The target is a DUF6916 domain-containing protein from unclassified Acidobacteriota, possibly a single domain of the full protein.

Target sequence: MTHAALTENLNTKFVIRYGDADALELELTEISKPTVTRRQEFFSIIFRGPRDRFLPQGTYHMEHDKLGQFDLFLVPVEQDQNSYYYQAVFNRLYPSPPDDAARATEQN

Starting nanobody (VHH), numbered sequentially along the chain: DVQLQESGGGLVQAGGSLRLSCAASGSILSFGTVGWWRQAPGKEREFVARILNNELIRLADSVKGRFTISIDSAENTLALQMNRLKPEDTAVYYCFAVTYTQYWGQGTQVTVSS

Backbone model:
Amino acid sequence: MTHAALTENLNTKFVIRYGDADALELELTEISKPTVTRRQEFFSIIFRGPRDRFLPQGTYHMEHDKLGQFDLFLVPVEQDQNSYYYQAVFNRLYPSPPDDAARATEQN
Amino acid sequence: DVQLQESGGGLVQAGGSLRLSCAASGSILSFGTVGWWRQAPGKEREFVARILNNELIRLADSVKGRFTISIDSAENTLALQMNRLKPEDTAVYYCFAVTYTQYWGQGTQVTVSS
């Protein structure tokens, strides 16, 4: 899932399903600019959820009308009187471009 | 294995200022969220402020206009500048950082006398 796809769906609802028929709606409220280094590209997003159901840190199966189904690791990072807020991080690692790049790849 | 260490707490009179700092054992810029929570005696831990990806700042309503959060990349520290302090700001203040799990400091006491 790309930064562009998430940006196009800012302020839309995502559904977490867990348990039998239990579902919880979260809203995508923030997305950071990508931070690009020689070794990685990452960005973070924030979901807002209701105060009557707290999501502990963990992996959640999520559904979105346009983006489909995916798993995200959510971490609680903020709260106010009306909401809990959760971070998800998207991280892509790049190989270093040294003389020994092929040897570094073989160490997997 | 990230370690966070707060400093700068103490006793101050109402209307005064304090600056808290949080040193991290790894690069502070590598976290998604860095921020501050506080806990007064007998109360639940309360959100104060955070920065997302060194960019997006949120402050609790109770501290907006009085507190400022920042990263000093040269010193690799997270700071909380607290101005116009009130007795209600009395709490232990915890540094907080998140990537794929939560990391917490040990806390620093801030006491605001009337």

All structures and outcomes described here are computational predictions, and none has been measured experimentally.

For binding to the target, the CDR2 mutation N53Q is predicted to be beneficial. In the starting nanobody, N53 hydrogen-bonds to target S32 and S44 and packs against S32 and F42. Glutamine gives up the bond to S32 but keeps the one to S44, adds bonds to target T35 and the F42 backbone, and extends its packing to F43 and S44. An amide can both donate and accept hydrogen bonds, which suits these hydroxyl and backbone groups, and fuller engagement of the patch probably explains the gain. This mutant becomes the running best.

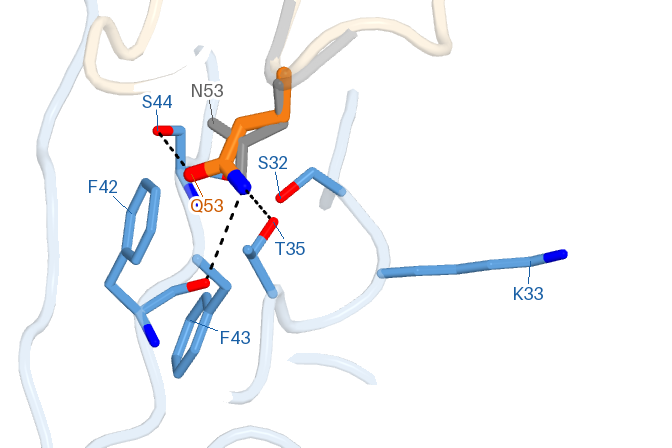
N53Q is shown with the old side chain in gray, the new one in orange, and target S32, K33, T35, F42, F43 and S44 in blue. Here and below, any dashes link polar atoms that lie close in one sampled model; only those that persist from model to model count as bonds in the text.

With R50N in place in CDR2, predicted binding is much weaker than for the running best. R50 forms salt bridges with target E30 and E78, whereas the short, neutral asparagine makes only a hydrogen bond to the target V77 backbone. Binder R58 also loses its links to target D80 and Y85. The likely cause is removal of a positive charge that pairs with both glutamates. R50 is retained.

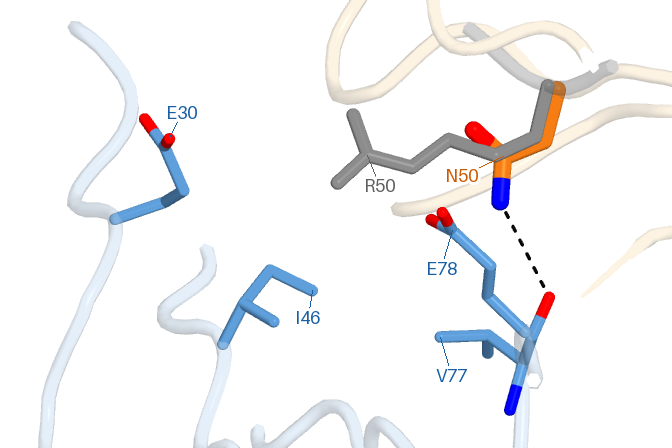
R50N is shown with target E30, I46, V77 and E78.

The CDR2 variant R58K gives a predicted loss of affinity. R58 packs on target E78, forms salt bridges with E78 and D80, and hydrogen-bonds to Y85. Lysine still lies against E78 but pairs with target E30 instead, leaving those polar links behind. Charge alone appears insufficient here, perhaps because the broad guanidinium group of arginine can serve several partners at once. The mutation is dropped.

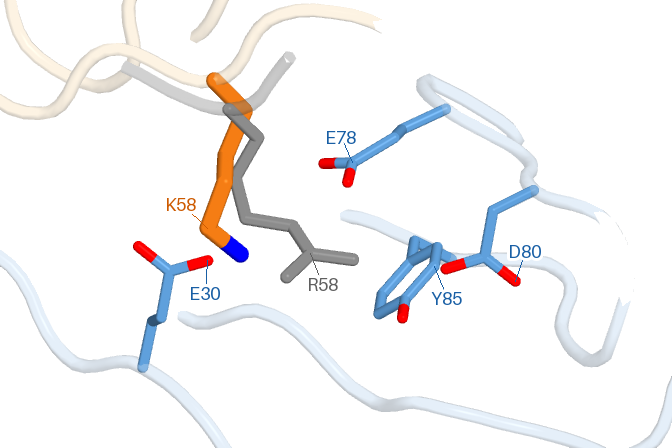
R58K is shown with target E30, E78, D80 and Y85.

The computed outcome of L52K, also in CDR2, is a large loss of binding. L52 rests on target S32, S44 and I46. The lysine mutant cannot be placed reliably on the target, so its contacts are unknown. Plausibly, a long, charged side chain is a poor substitute for a compact hydrophobic one against I46. The running best is unchanged.

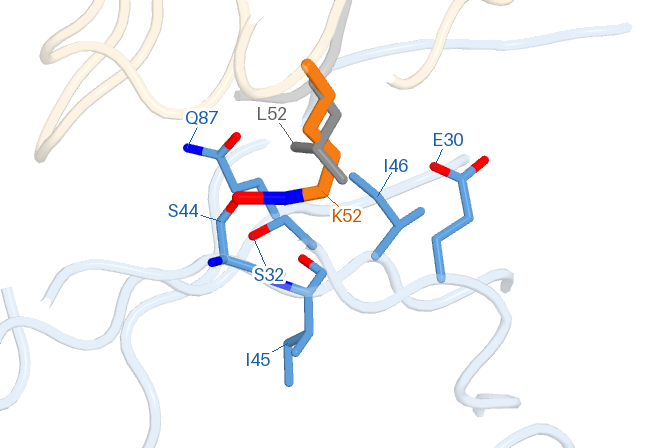
L52K is shown with target E30, S32, S44, I45, I46 and Q87.

Modelling says that the CDR2 pair L52Y and L56Q greatly weakens the interface. Tyrosine keeps the leucine's contact with target I46, packs on E30, and hydrogen-bonds to the S44 side chain and the S32 and S44 backbones. Binder position 56 only grazes the target as either residue. Meanwhile, binder Q53 loses its bond to target T35 and its packing on F42, and framework W37 comes off target E78. The larger ring may displace its neighbours, although the two mutations cannot be separated. Neither is kept.

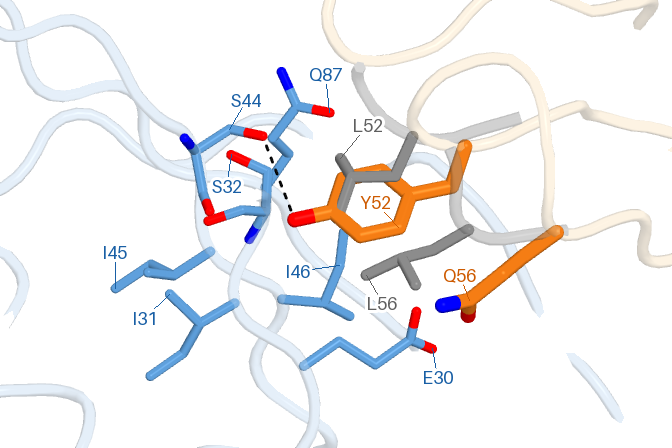
L52Y and L56Q are shown with target E30, I31, S32, S44, I45, I46 and Q87.

For binding to the target, E55S in CDR2 together with T101K in CDR3 is predicted to be neutral. E55 packs on target K33 and hydrogen-bonds to its backbone, while serine finds no lasting contact. T101 hydrogen-bonds to target Q57, which lysine merely brushes. Binder Q53 regains a bond to target S32. The lost contacts may be dispensable, or opposing effects may cancel. The pair is not carried forward.

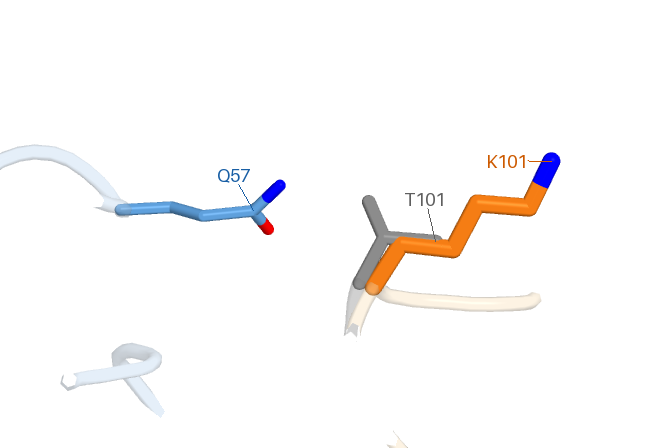
T101K is shown with target Q57.

With the CDR3 mutations V98T and Y100T in place, modelled binding is weaker than for the running best. V98 packs on target V75, V77 and Q87; threonine keeps the V75 contact and hydrogen-bonds to Q87, but leaves V77. Y100 hydrogen-bonds to target N91 and lies against N108, whereas T100 only skims Q57, F73 and V75. The salt bridge from binder R58 to target D80 also disappears. Reduced nonpolar contact could account for the loss, but neither mutation is isolated. Both are discarded.

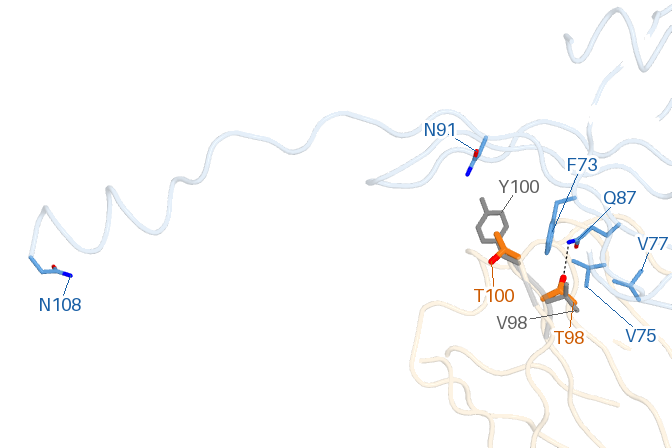
V98T and Y100T are shown with target F73, V75, V77, Q87, N91 and N108.

Variant R50Y gives a large predicted loss of affinity. No dependable binding pose emerges, so the tyrosine's contacts cannot be described. Like asparagine, it lacks the charge needed for the salt bridges to target E30 and E78. That both a small and a large neutral residue fare badly suggests that charge matters at this position. The arginine stays.

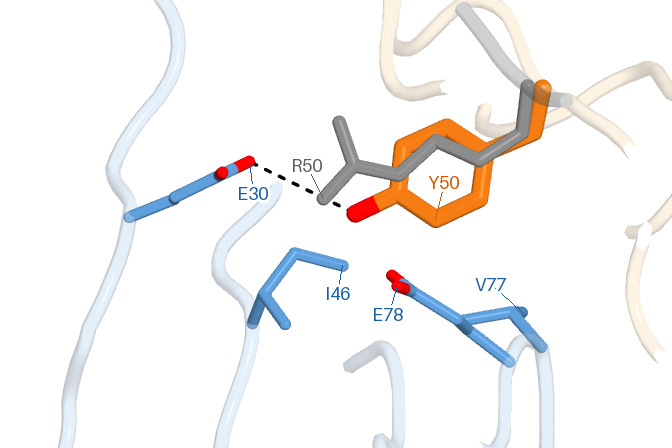
R50Y is shown with target E30, I46, V77 and E78.

The predicted outcome of G32D in CDR1 is a large loss of binding. The glycine sits close to target S44 and Q87 with little direct contact. Aspartate packs on target V89, placing a charge against a hydrophobic side chain. Binder T33 loses its backbone hydrogen bond to target Q87, and binder Q53 loses its hold on T35 and F43. There may be too little room here for a side chain. The mutant is set aside.

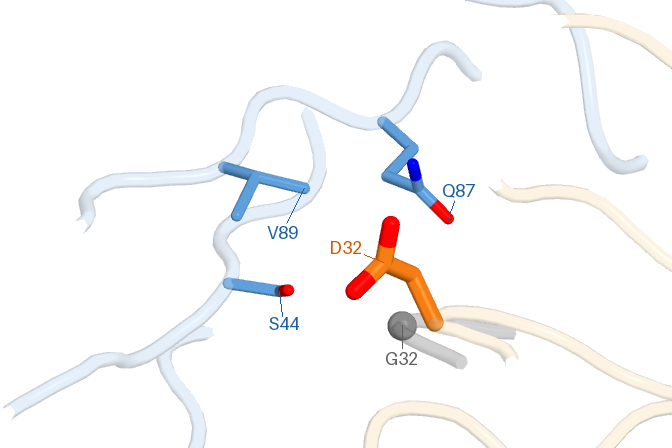
G32D is shown with target S44, Q87 and V89.

Modelling says that E55D in CDR2 strengthens the interface. Aspartate preserves the glutamate's packing on target K33 and its bond to the K33 backbone, and adds packing on S32. Elsewhere, binder L56 settles on target E30, T99 packs on target V89, and the Y100 backbone bonds to target Q57, while binder V98 and T101 lose contacts with V77 and Q57, respectively. The shorter side chain may let CDR2 sit closer to the target. E55D joins N53Q in the running best.

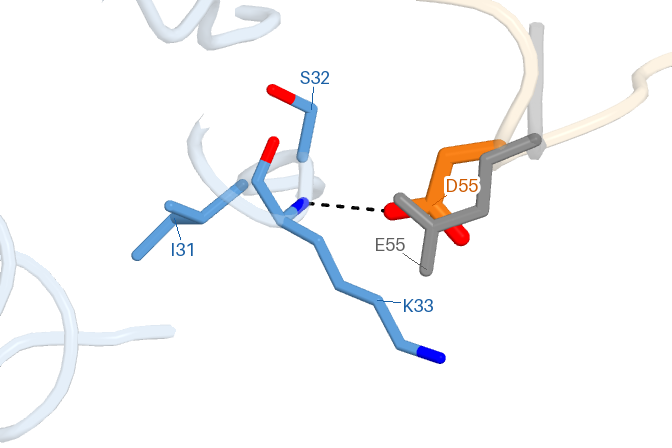
E55D is shown with target I31, S32 and K33.

For binding to the target, Y100L in CDR3 is predicted to be detrimental. In the current running best, Y100 packs on target F73 and bonds through its backbone to Q57. Leucine makes only glancing contact with Q57, F73 and V75, and neighbouring binder T99 loses its backbone bond to target Q87 and its packing on V89. Contacts regained by binder V98 and T101 do not make up the difference. Together with the earlier threonine mutant, this suggests that an aromatic ring helps seat CDR3. Y100 is retained.

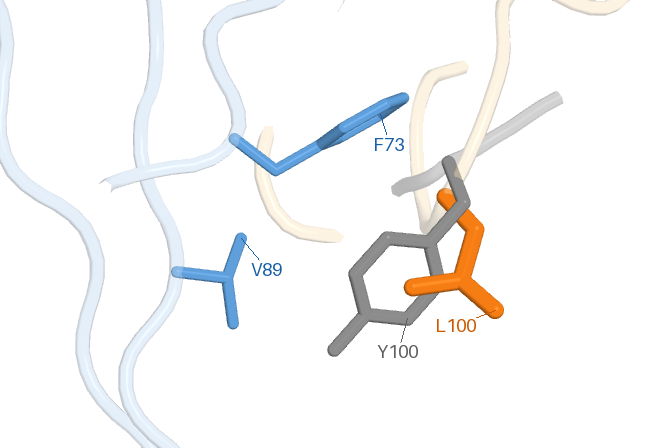
Y100L is shown with target F73 and V89.

With S30P in place in CDR1, binding is expected to be much weaker than for the running best. Serine only brushes target F42, and proline has no consistent target contact, so direct contacts do not explain the loss. In CDR2, however, D55 detaches from target K33 and L56 from target E30. Proline restricts the backbone and may reshape CDR1 in a way that shifts the adjacent loop. The mutation is dropped.

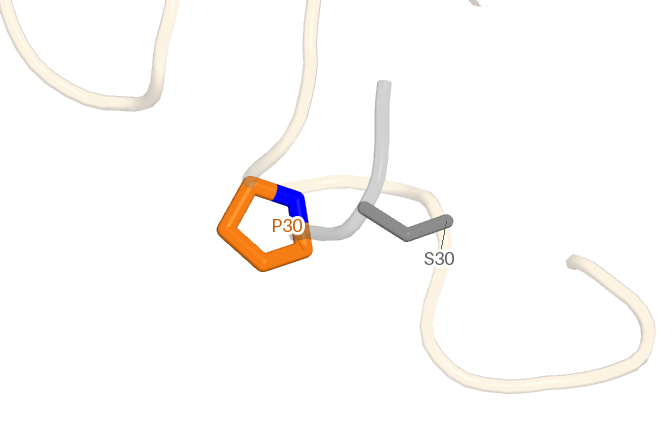
S30P is shown with the old binder laid onto the new pose and no target residue close enough to be drawn.

The CDR1 variant F31D gives a large predicted loss of affinity. F31 has little contact with target F42, while aspartate packs against that ring, an unfavorable setting for a charge. Binder Q53 and D55 lose their bonds to the target F42 and K33 backbones, and binder T99 leaves target V89. The phenylalanine may contribute mainly by supporting the nanobody's own loops. The running best is unchanged.

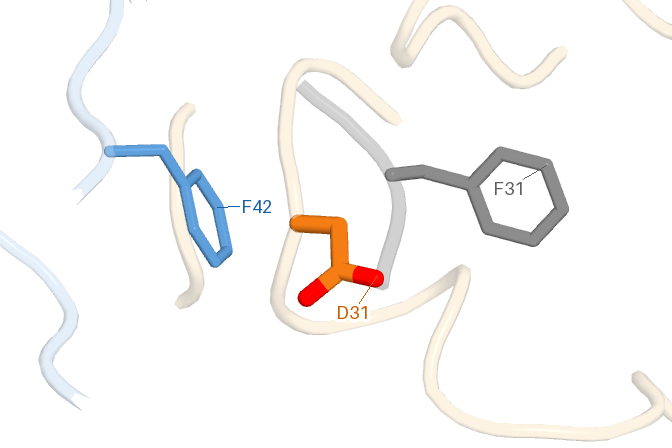
F31D is shown with target F42.

The computed outcome of Q53N in CDR2 combined with Q102Y in CDR3 is a gain in binding. The restored asparagine keeps the glutamine's packing on target S32, F42, F43 and S44 and its bonds to T35, S44 and the F42 backbone. It loses a bond to the S44 backbone but adds bonds to S32, the K33 backbone and, through its own backbone, T35. This network is richer than in the starting nanobody, so the preferred amide may depend on its surroundings, which now include binder D55.

Y102, like the glutamine it replaces, packs on target V75 and bonds to the P76 backbone, and its ring may cover the valine better. Binder L56 gains contact with target S32 as L52 loses it, and binder R58 loses its bond to target Y85. Neither mutation can be credited alone, and both enter the running best.

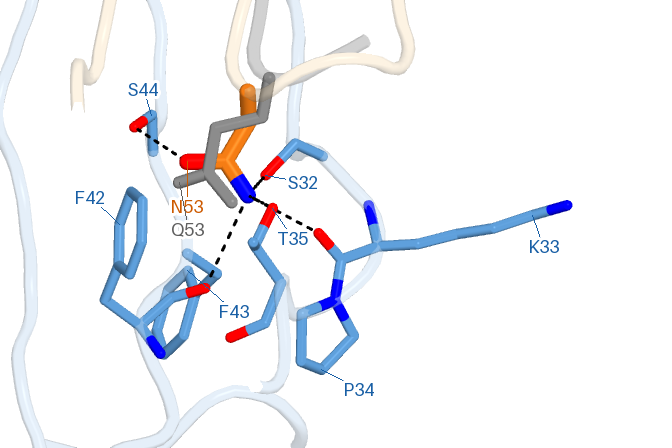
Q53N is shown with target S32, K33, P34, T35, F42, F43 and S44.

Modelling says that G32N in CDR1 greatly weakens the interface. Where glycine lightly touches target F42, S44, Q87 and V89, asparagine hydrogen-bonds to S44 and packs on V89. However, binder N53, T99 and Y100 lose their packing on target F43, V89 and F73, respectively. Since neutral asparagine and charged aspartate both fare badly, the likelier problem is added bulk or the loss of glycine's backbone freedom. The glycine stays.

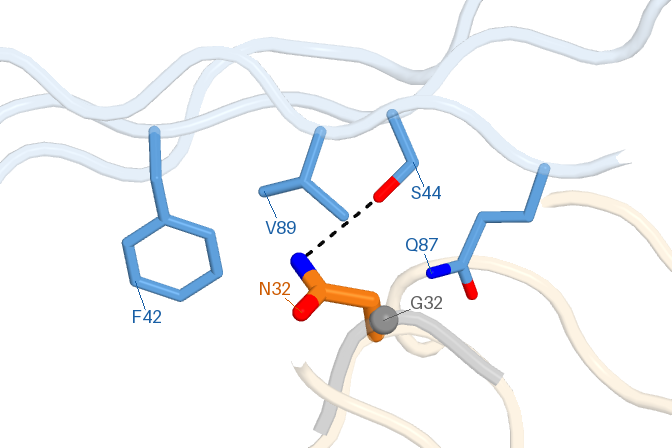
G32N is shown with target F42, S44, Q87 and V89.

For binding to the target, R50N on this updated background is predicted to be strongly detrimental. R50 still bridges target E30 and E78, and the asparagine mutant yields no trustworthy pose. The intervening gains do not appear to relieve the dependence on these salt bridges. The mutation is not kept.

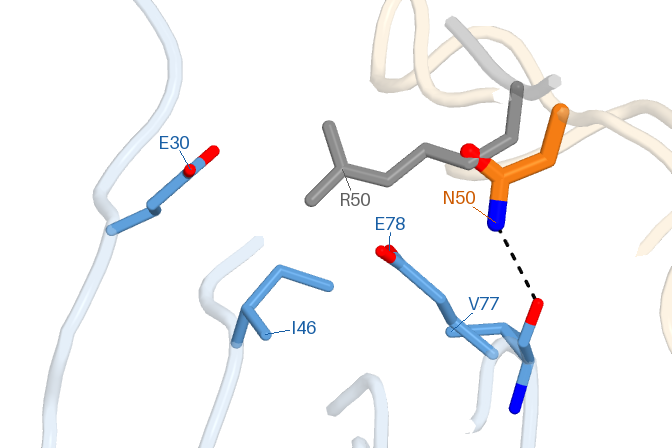
R50N is shown with target E30, I46, V77 and E78.

The best design overall carries E55D and Q102Y, with position 53 returned to asparagine. It is predicted to bind far better than the starting nanobody, and its interface is modelled with confidence.

Final sequence: DVQLQESGGGLVQAGGSLRLSCAASGSILSFGTVGWWRQAPGKEREFVARILNNDLIRLADSVKGRFTISIDSAENTLALQMNRLKPEDTAVYYCFAVTYTYYWGQGTQVTVSS

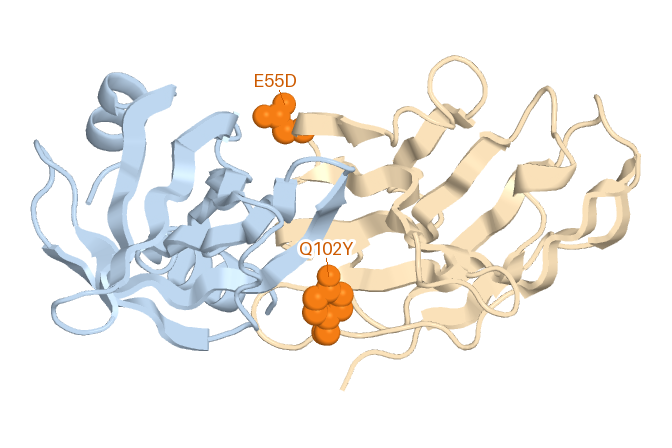
The whole final complex is shown with the target in pale blue, the binder in pale orange, and side chains that differ from the start as orange spheres.

For this target, the predictions favor arginine at binder position 50, between target E30 and E78, and arginine over lysine at 58, beside E78. In the rest of CDR2, they favor leucine at 52 against target S44 and I46, an amide at 53 to hydrogen-bond with the patch around S32, T35, F42 and S44, and aspartate at 55 against S32 and K33. In CDR3, they favor nonpolar and aromatic contact, with V98 and Y102 on target V75 and Y100 on target F73, although only position 100 is varied alone. Binder T33 and T99 hydrogen-bond to target Q87, and framework W37 and F47 pack on target E78, but these positions are untested.

The predictions disfavor neutral residues at binder position 50, lysine and possibly bulky rings at 52, and smaller, nonaromatic residues at 100. They also favor leaving S30, F31 and G32 of CDR1 intact: these residues make little direct contact, yet every replacement tried disturbs contacts elsewhere and sharply lowers predicted binding.